Scientist: The target is a PRD domain-containing protein from Leptotrichiaceae, possibly just one domain of it: MDKENLAFRLGILKEAGVINERIYDKLTLLIKYLYEKWKISLTESNGGMFITHLSMALKRIEENEKVSNIDERVFQEVLKSEKLEEIKEIYNDIEKNVFIEKLPEEEKKYILVNLLLIKENK

The starting design is a 73-residue minibinder: MSRALVEAVFEGFFRDLMRLPPEQLAVMRRRAKELFLNSDDDELAPAAFRYYLRLEAAILQRERERRGRRRRR

Here is the predicted structure of the unmutated complex.
């Protein structure tokens, strides 16, 4: 496993003009922060689509655009999970210490879904 | 593990790609292909190839939708 795998995705997004340097740096920090504090190792298989979506979500937030991301029936499975409180704790921590801003509810839901998937595969 | 959760993540990812300007998608596809073809890294090259395939699928889907609109006129 190469800790540089997700860097290629972020690099391609920045080169294509999808994200700027601020978003690139923030997501690079997120990857490192999840590993160092929460022992969550993001890889291509569990995190490639997640990081790509977050890149575009942060771009949309900077541009004040809104999109619906998650079917409510799907999110109900997150609410029923015995891991719910754990993933909420992780989310609150990364919102406070990495994003340093309140994210729109639909983006929060997307992050919670991905955190649940990652924790279930561990 | 719920297949509905996995499907929702993939659908969001693909929808995001479909919303990008075509020129940005083209740059992303080209760069992912270059990484796949030029990398000697056993993990990076397959990852870049899978990413390339997803970008190709998004580009092809946009072409099908554009042709559908042109068929009316």
């Amino acid at each position: 496993m190469d800790k540089e795998n997700l860097a290629f995705r972020l690099g391609i997004l920045k080169e294509a003009g999808v994200i700027n340097e601020r978003i690139y740096d923030k997501l690079t920090l997120l990857i490192k922060y999840l590993y160092e504090k929460w022992k969550i190792s993001l890889t291509e298989s569990n995190g490639g689509m997640f990081i790509t979506h977050l890149s575009m979500a942060l771009k949309r937030i900077e541009e004040n655009e809104k999109v619906s991301n998650i079917d409510e029936r799907v999110f109900q499975e997150v609410l029923k999970s015995e891991k719910l409180e754990e993933i909420k704790e992780i989310y609150n921590d990364i919102e406070k210490n990495v994003f340093i801003e309140k994210l729109p509810e639909e983006e929060k839901k997307y992050i919670l879904v991905n955190l649940l998937l990652i924790k279930e595969n561990k | 593990m719920s297949r509905a959760l996995v499907e929702a993540v993939f659908e969001g990812f693909f929808r995001d790609l479909m919303r990008l300007p075509p020129e940005q998608l083209a740059v992303m596809r080209r760069r992912a292909k270059e990484l796949f073809l030029n990398s000697d890294d056993d993990e990076l090259a397959p990852a870049a190839f899978r990413y390339y395939l997803r970008l190709e699928a998004a580009i092809l889907q946009r072409e099908r939708e554009r042709r559908g609109r042109r068929r009316r006129r």

Where does it sit?

Colleague: On a largely helical, hydrophobic surface. The binder's first helix lies against target Met49, Met56, Val113 and Leu117, while its second and third helices cover target Phe8 and Ile12. All structures and outcomes here are computed, with effects judged by comparing modelled complexes rather than by measurement. Each round is compared with the parent sequence, the best design so far.

Scientist: How does isoleucine in place of Leu35 change affinity?

Colleague: It probably raises it, and the mutation is carried forward. In the binder's second helix, leucine rests on target Phe8. Isoleucine touches both Phe8 and Ile12, and binder Ala48 also meets Phe8. Branching nearer the backbone may fit this hydrophobic patch better.

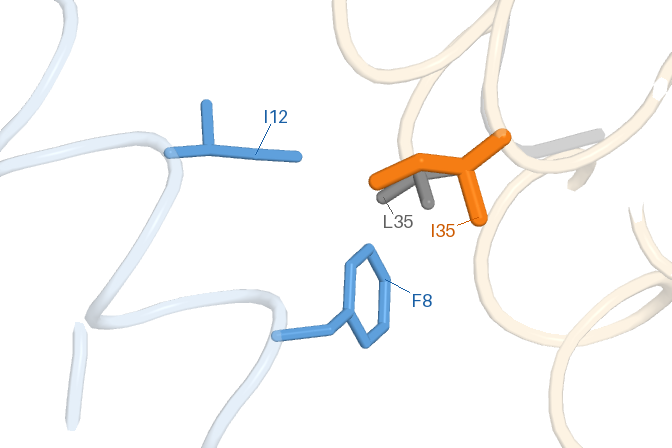
Isoleucine in place of Leu35 beside target Phe8 and Ile12, with the old side chain gray, the new one orange and target residues blue. Throughout, dashed lines are the polar contacts of just the one model drawn; the text counts only contacts that most of the models share.

Scientist: What would you expect from glycine in place of Ala4?

Colleague: Expect roughly unchanged binding, so the parent sequence stays. This first-helix alanine only grazes target Val74 and Glu77, and glycine still grazes Val74. The methyl group seems to contribute little.

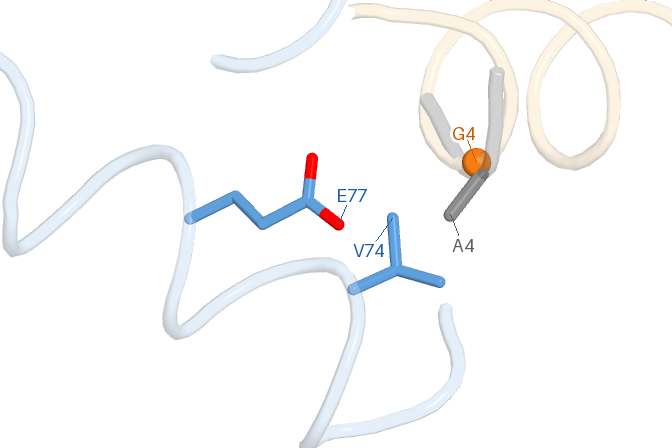
Glycine in place of Ala4, with target Val74 and Glu77.

Scientist: Suppose serine goes in place of Met1. What happens?

Colleague: Predicted binding increases, and serine is kept. Methionine at the binder's tip leans on target Leu117, whereas serine just brushes target Glu77. Binder Val6 now meets Leu117, although binder Ser2 loses its hydrogen bond to Glu77 and binder Leu5 leaves target Val74. A smaller tip may let the helix settle differently, but these trades don't clearly explain the gain.

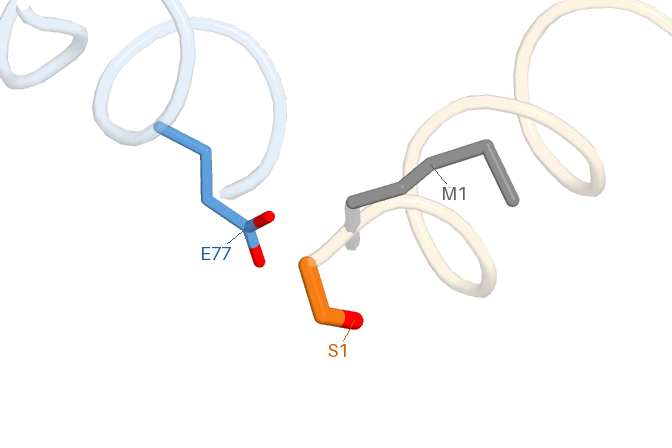
Serine in place of Met1 near target Glu77, with the old binder laid onto the new pose.

Scientist: What does threonine in place of Leu20 do?

Colleague: Nothing notable in the prediction, so leucine stays. From the loop after the binder's first helix, it lies against target Val18 and Met56, which the shorter, more polar threonine hardly reaches. That packing appears dispensable.

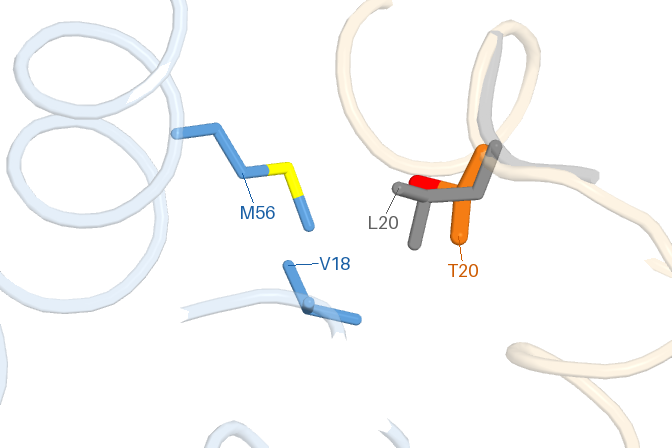
Threonine in place of Leu20, with target Val18 and Met56.

Scientist: How should histidine in place of Arg54 rank against the parent sequence?

Colleague: Above it in predicted binding, so this becomes the parent sequence. The third-helix arginine only skims target Met49, and histidine has no steady contact. In the starting model, the arginine lies near target Arg9, so removing a positive charge may ease repulsion, though that is an inference.

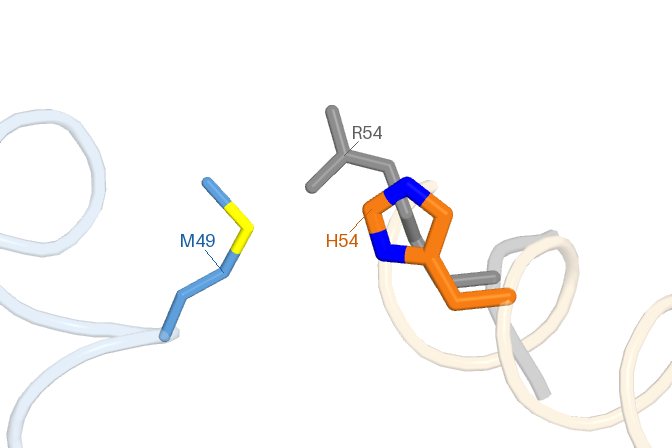
Histidine in place of Arg54, with target Met49.

Scientist: How does methionine in place of Phe13 affect affinity?

Colleague: It probably leaves it unchanged, and phenylalanine stays. Both side chains reach from the binder's first helix to target Met49 and Thr52. Binder Leu17 picks up target Met56 and binder His54 picks up Met49, without evident benefit. A flexible hydrophobic chain seems to serve as well as the ring.

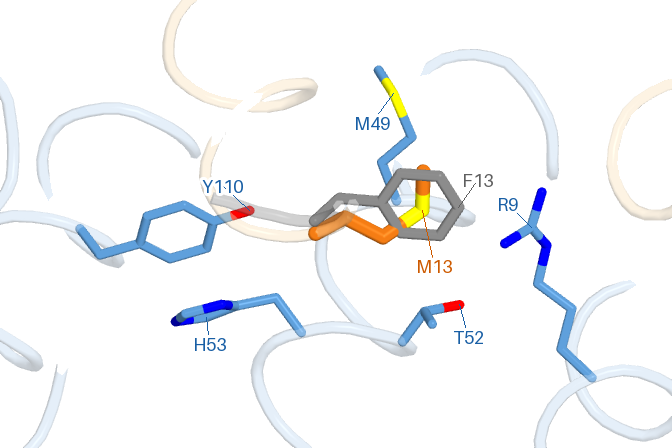
Methionine in place of Phe13, with target Arg9, Met49, Thr52, His53 and Tyr110.

Scientist: What should I expect with phenylalanine in place of Tyr51?

Colleague: Stronger binding, probably, and the mutation is carried forward. Either ring, on the binder's third helix, sits against target Phe8, Arg9 and Ile12, and binder Met28 now also touches target Val18. Tyrosine's hydroxyl shows no hydrogen bond to the target, so dropping it may avoid the cost of burying a polar group.

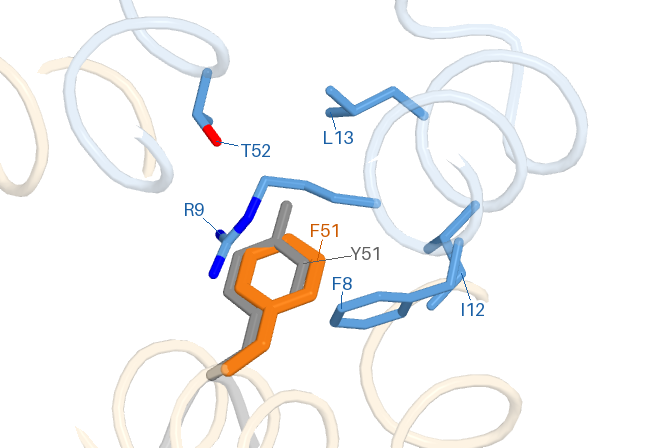
Phenylalanine in place of Tyr51, with target Phe8, Arg9, Ile12, Leu13 and Thr52.

Scientist: Say leucine goes in place of Glu43. What happens to binding?

Colleague: It stays put in the model, and glutamate remains. Neither side chain at this third-helix position holds a steady contact with the target, so trading charge for a hydrophobic group has little to act on.

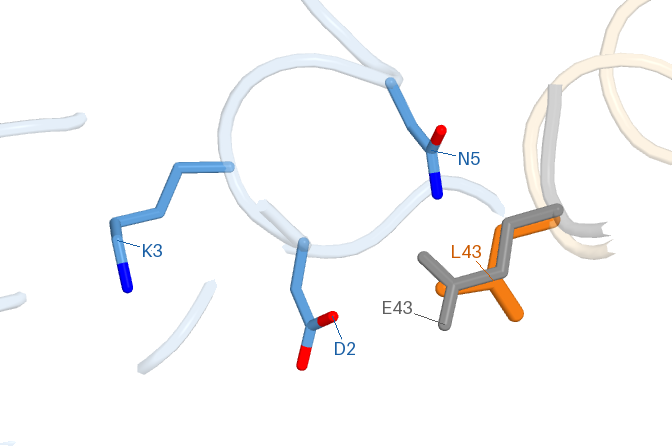
Leucine in place of Glu43, with target Asp2, Lys3 and Asn5.

Scientist: What does asparagine in place of Asp41 do?

Colleague: Predicted binding holds steady, so the mutation is dropped. Aspartate, in the loop before the binder's third helix, has no lasting target contact. Neutral asparagine only grazes target Glu4, apparently too lightly to matter.

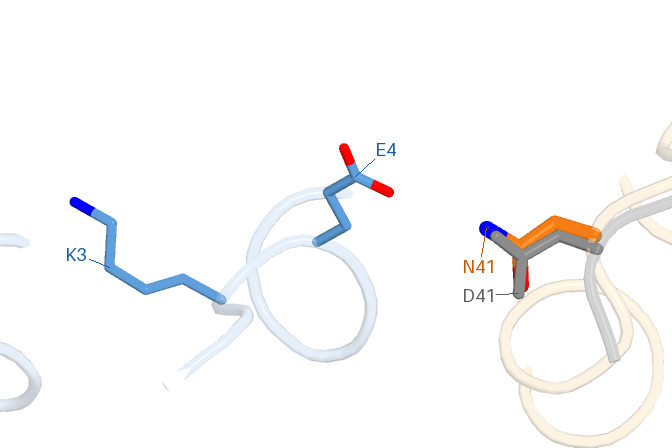
Asparagine in place of Asp41, with target Lys3 and Glu4.

Scientist: Where would tyrosine in place of Ala4 rank?

Colleague: Level with the parent sequence, by prediction, so alanine stays. The ring lies against target Glu77, which alanine only brushes. With glycine, alanine and tyrosine all faring alike, this edge position seems indifferent to size.

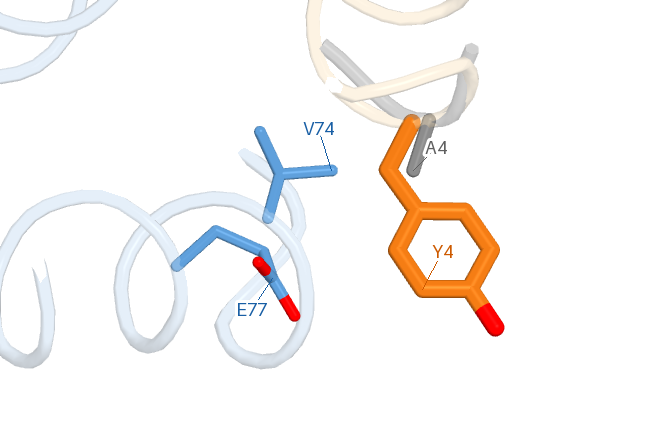
Tyrosine in place of Ala4, with target Val74 and Glu77.

Scientist: How does isoleucine in place of Leu20 change affinity?

Colleague: Probably very little, and leucine remains. Isoleucine keeps the loop's contacts with target Val18 and Met56. Binder Gln24 gains target Ala16 and binder Arg19 is no longer near the like-charged target Arg60, but binder Met28 loses Val18. Together with the threonine round, this suggests a tolerant position.

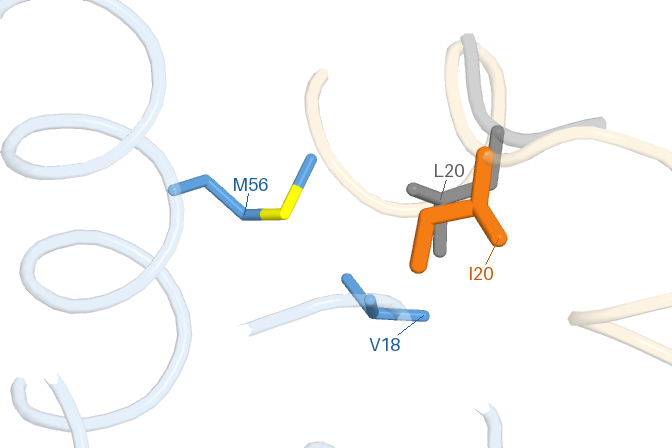
Isoleucine in place of Leu20, with target Val18 and Met56.

Scientist: What would you expect from alanine in place of Val6?

Colleague: Expect about the same binding, with valine retained. Both residues touch target Leu117 from the binder's first helix, so a single methyl group may be enough here.

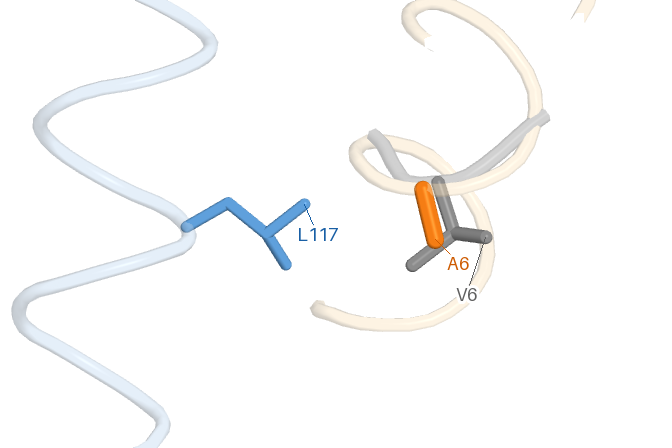
Alanine in place of Val6, with target Leu117.

Scientist: And if alanine goes in place of Leu44?

Colleague: Modelled binding stays put, and so does the parent sequence. This third-helix leucine rests on target Phe8, which alanine scarcely reaches, and binder Phe51 loses its Phe8 contact too. The contacts don't explain why that costs nothing noticeable.

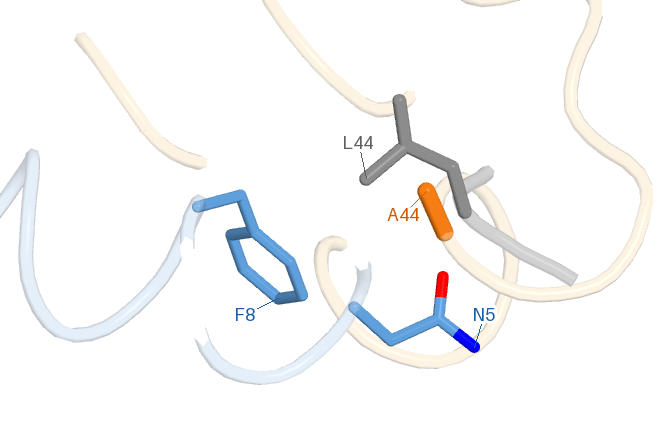
Alanine in place of Leu44, with target Asn5 and Phe8.

Scientist: What does alanine in place of Arg31 do to binding?

Colleague: Nothing notable is predicted, and arginine stays. From the binder's second helix, it lies along target Ile12 and Glu15 and forms a salt bridge with the glutamate. Alanine keeps only Ile12. Salt bridges often yield little because both charges must give up water, which may apply here.

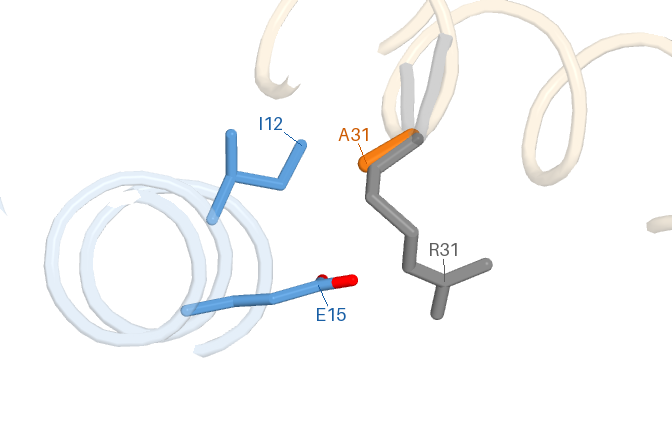
Alanine in place of Arg31, with target Ile12 and Glu15.

Scientist: How should methionine in place of Asp16 rank?

Colleague: Level with the parent sequence in predicted binding, so it isn't adopted. The first-helix aspartate hydrogen-bonds to target His53, touches Met56 and forms a salt bridge with Arg60. Methionine gives up the polar bonds but packs against all three, plus target Ala57 and Ser68. Broader packing plausibly offsets the lost bonds.

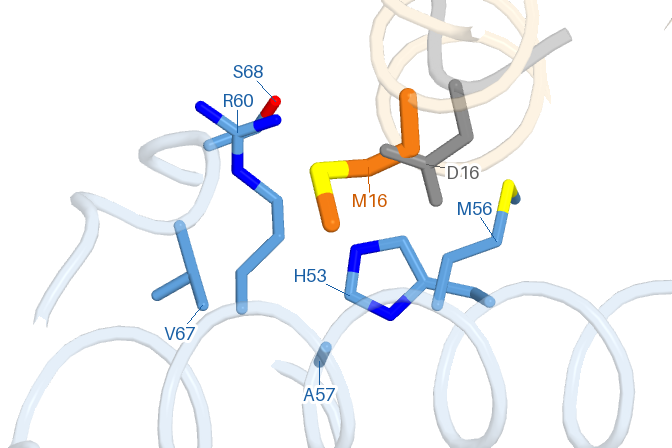
Methionine in place of Asp16, with target His53, Met56, Ala57, Arg60, Val67 and Ser68.

Scientist: How does asparagine in place of Ser1 change affinity?

Colleague: It probably leaves it unchanged, and serine stays. In the current parent sequence, the backbone of this terminal serine hydrogen-bonds to target Glu77, while asparagine only skims that residue. The bond therefore seems unlikely to be the main reason serine outperforms methionine.

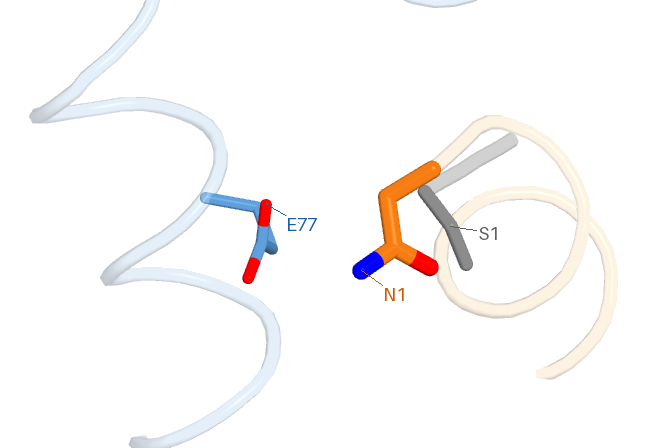
Asparagine in place of Ser1, with target Glu77.

Scientist: Which design comes out best overall?

Colleague: The one carrying Ser1, Ile35, Phe51 and His54. Its predicted binding is far better than the starting design's, and its interface is modelled with confidence: SSRALVEAVFEGFFRDLMRLPPEQLAVMRRRAKEIFLNSDDDELAPAAFRFYLHLEAAILQRERERRGRRRRR

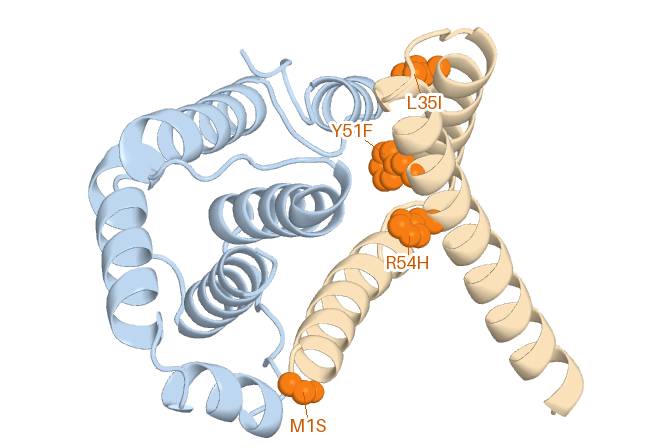
The final complex, with the target pale blue, the binder pale orange and side chains that differ from the start as orange spheres.

Scientist: So what does this target want from a binder?

Colleague: The predictions favor hydrophobic cover on two patches. Around target Phe8 and Ile12, they prefer isoleucine at binder position 35 and a ring without a hydroxyl at 51, with binder Met28 nearby. Across target Met49, Thr52, Val113 and Leu117, binder Leu5, Val9, Phe10 and Phe13 supply the packing. Methionine also serves at 13, while the roles of Leu5, Val9, Phe10 and Met28 rest on modelled contacts alone.

Binder position 16 accepts either aspartate's polar bonds or methionine's packing, and positions 4, 6, 20, 31, 41, 43 and 44 tolerate the mutations tried, taken singly. The predictions favor a short polar residue at position 1 and histidine at 54. They suggest avoiding methionine at the tip, tyrosine at 51 and arginine at 54, where its charge can approach target Arg9.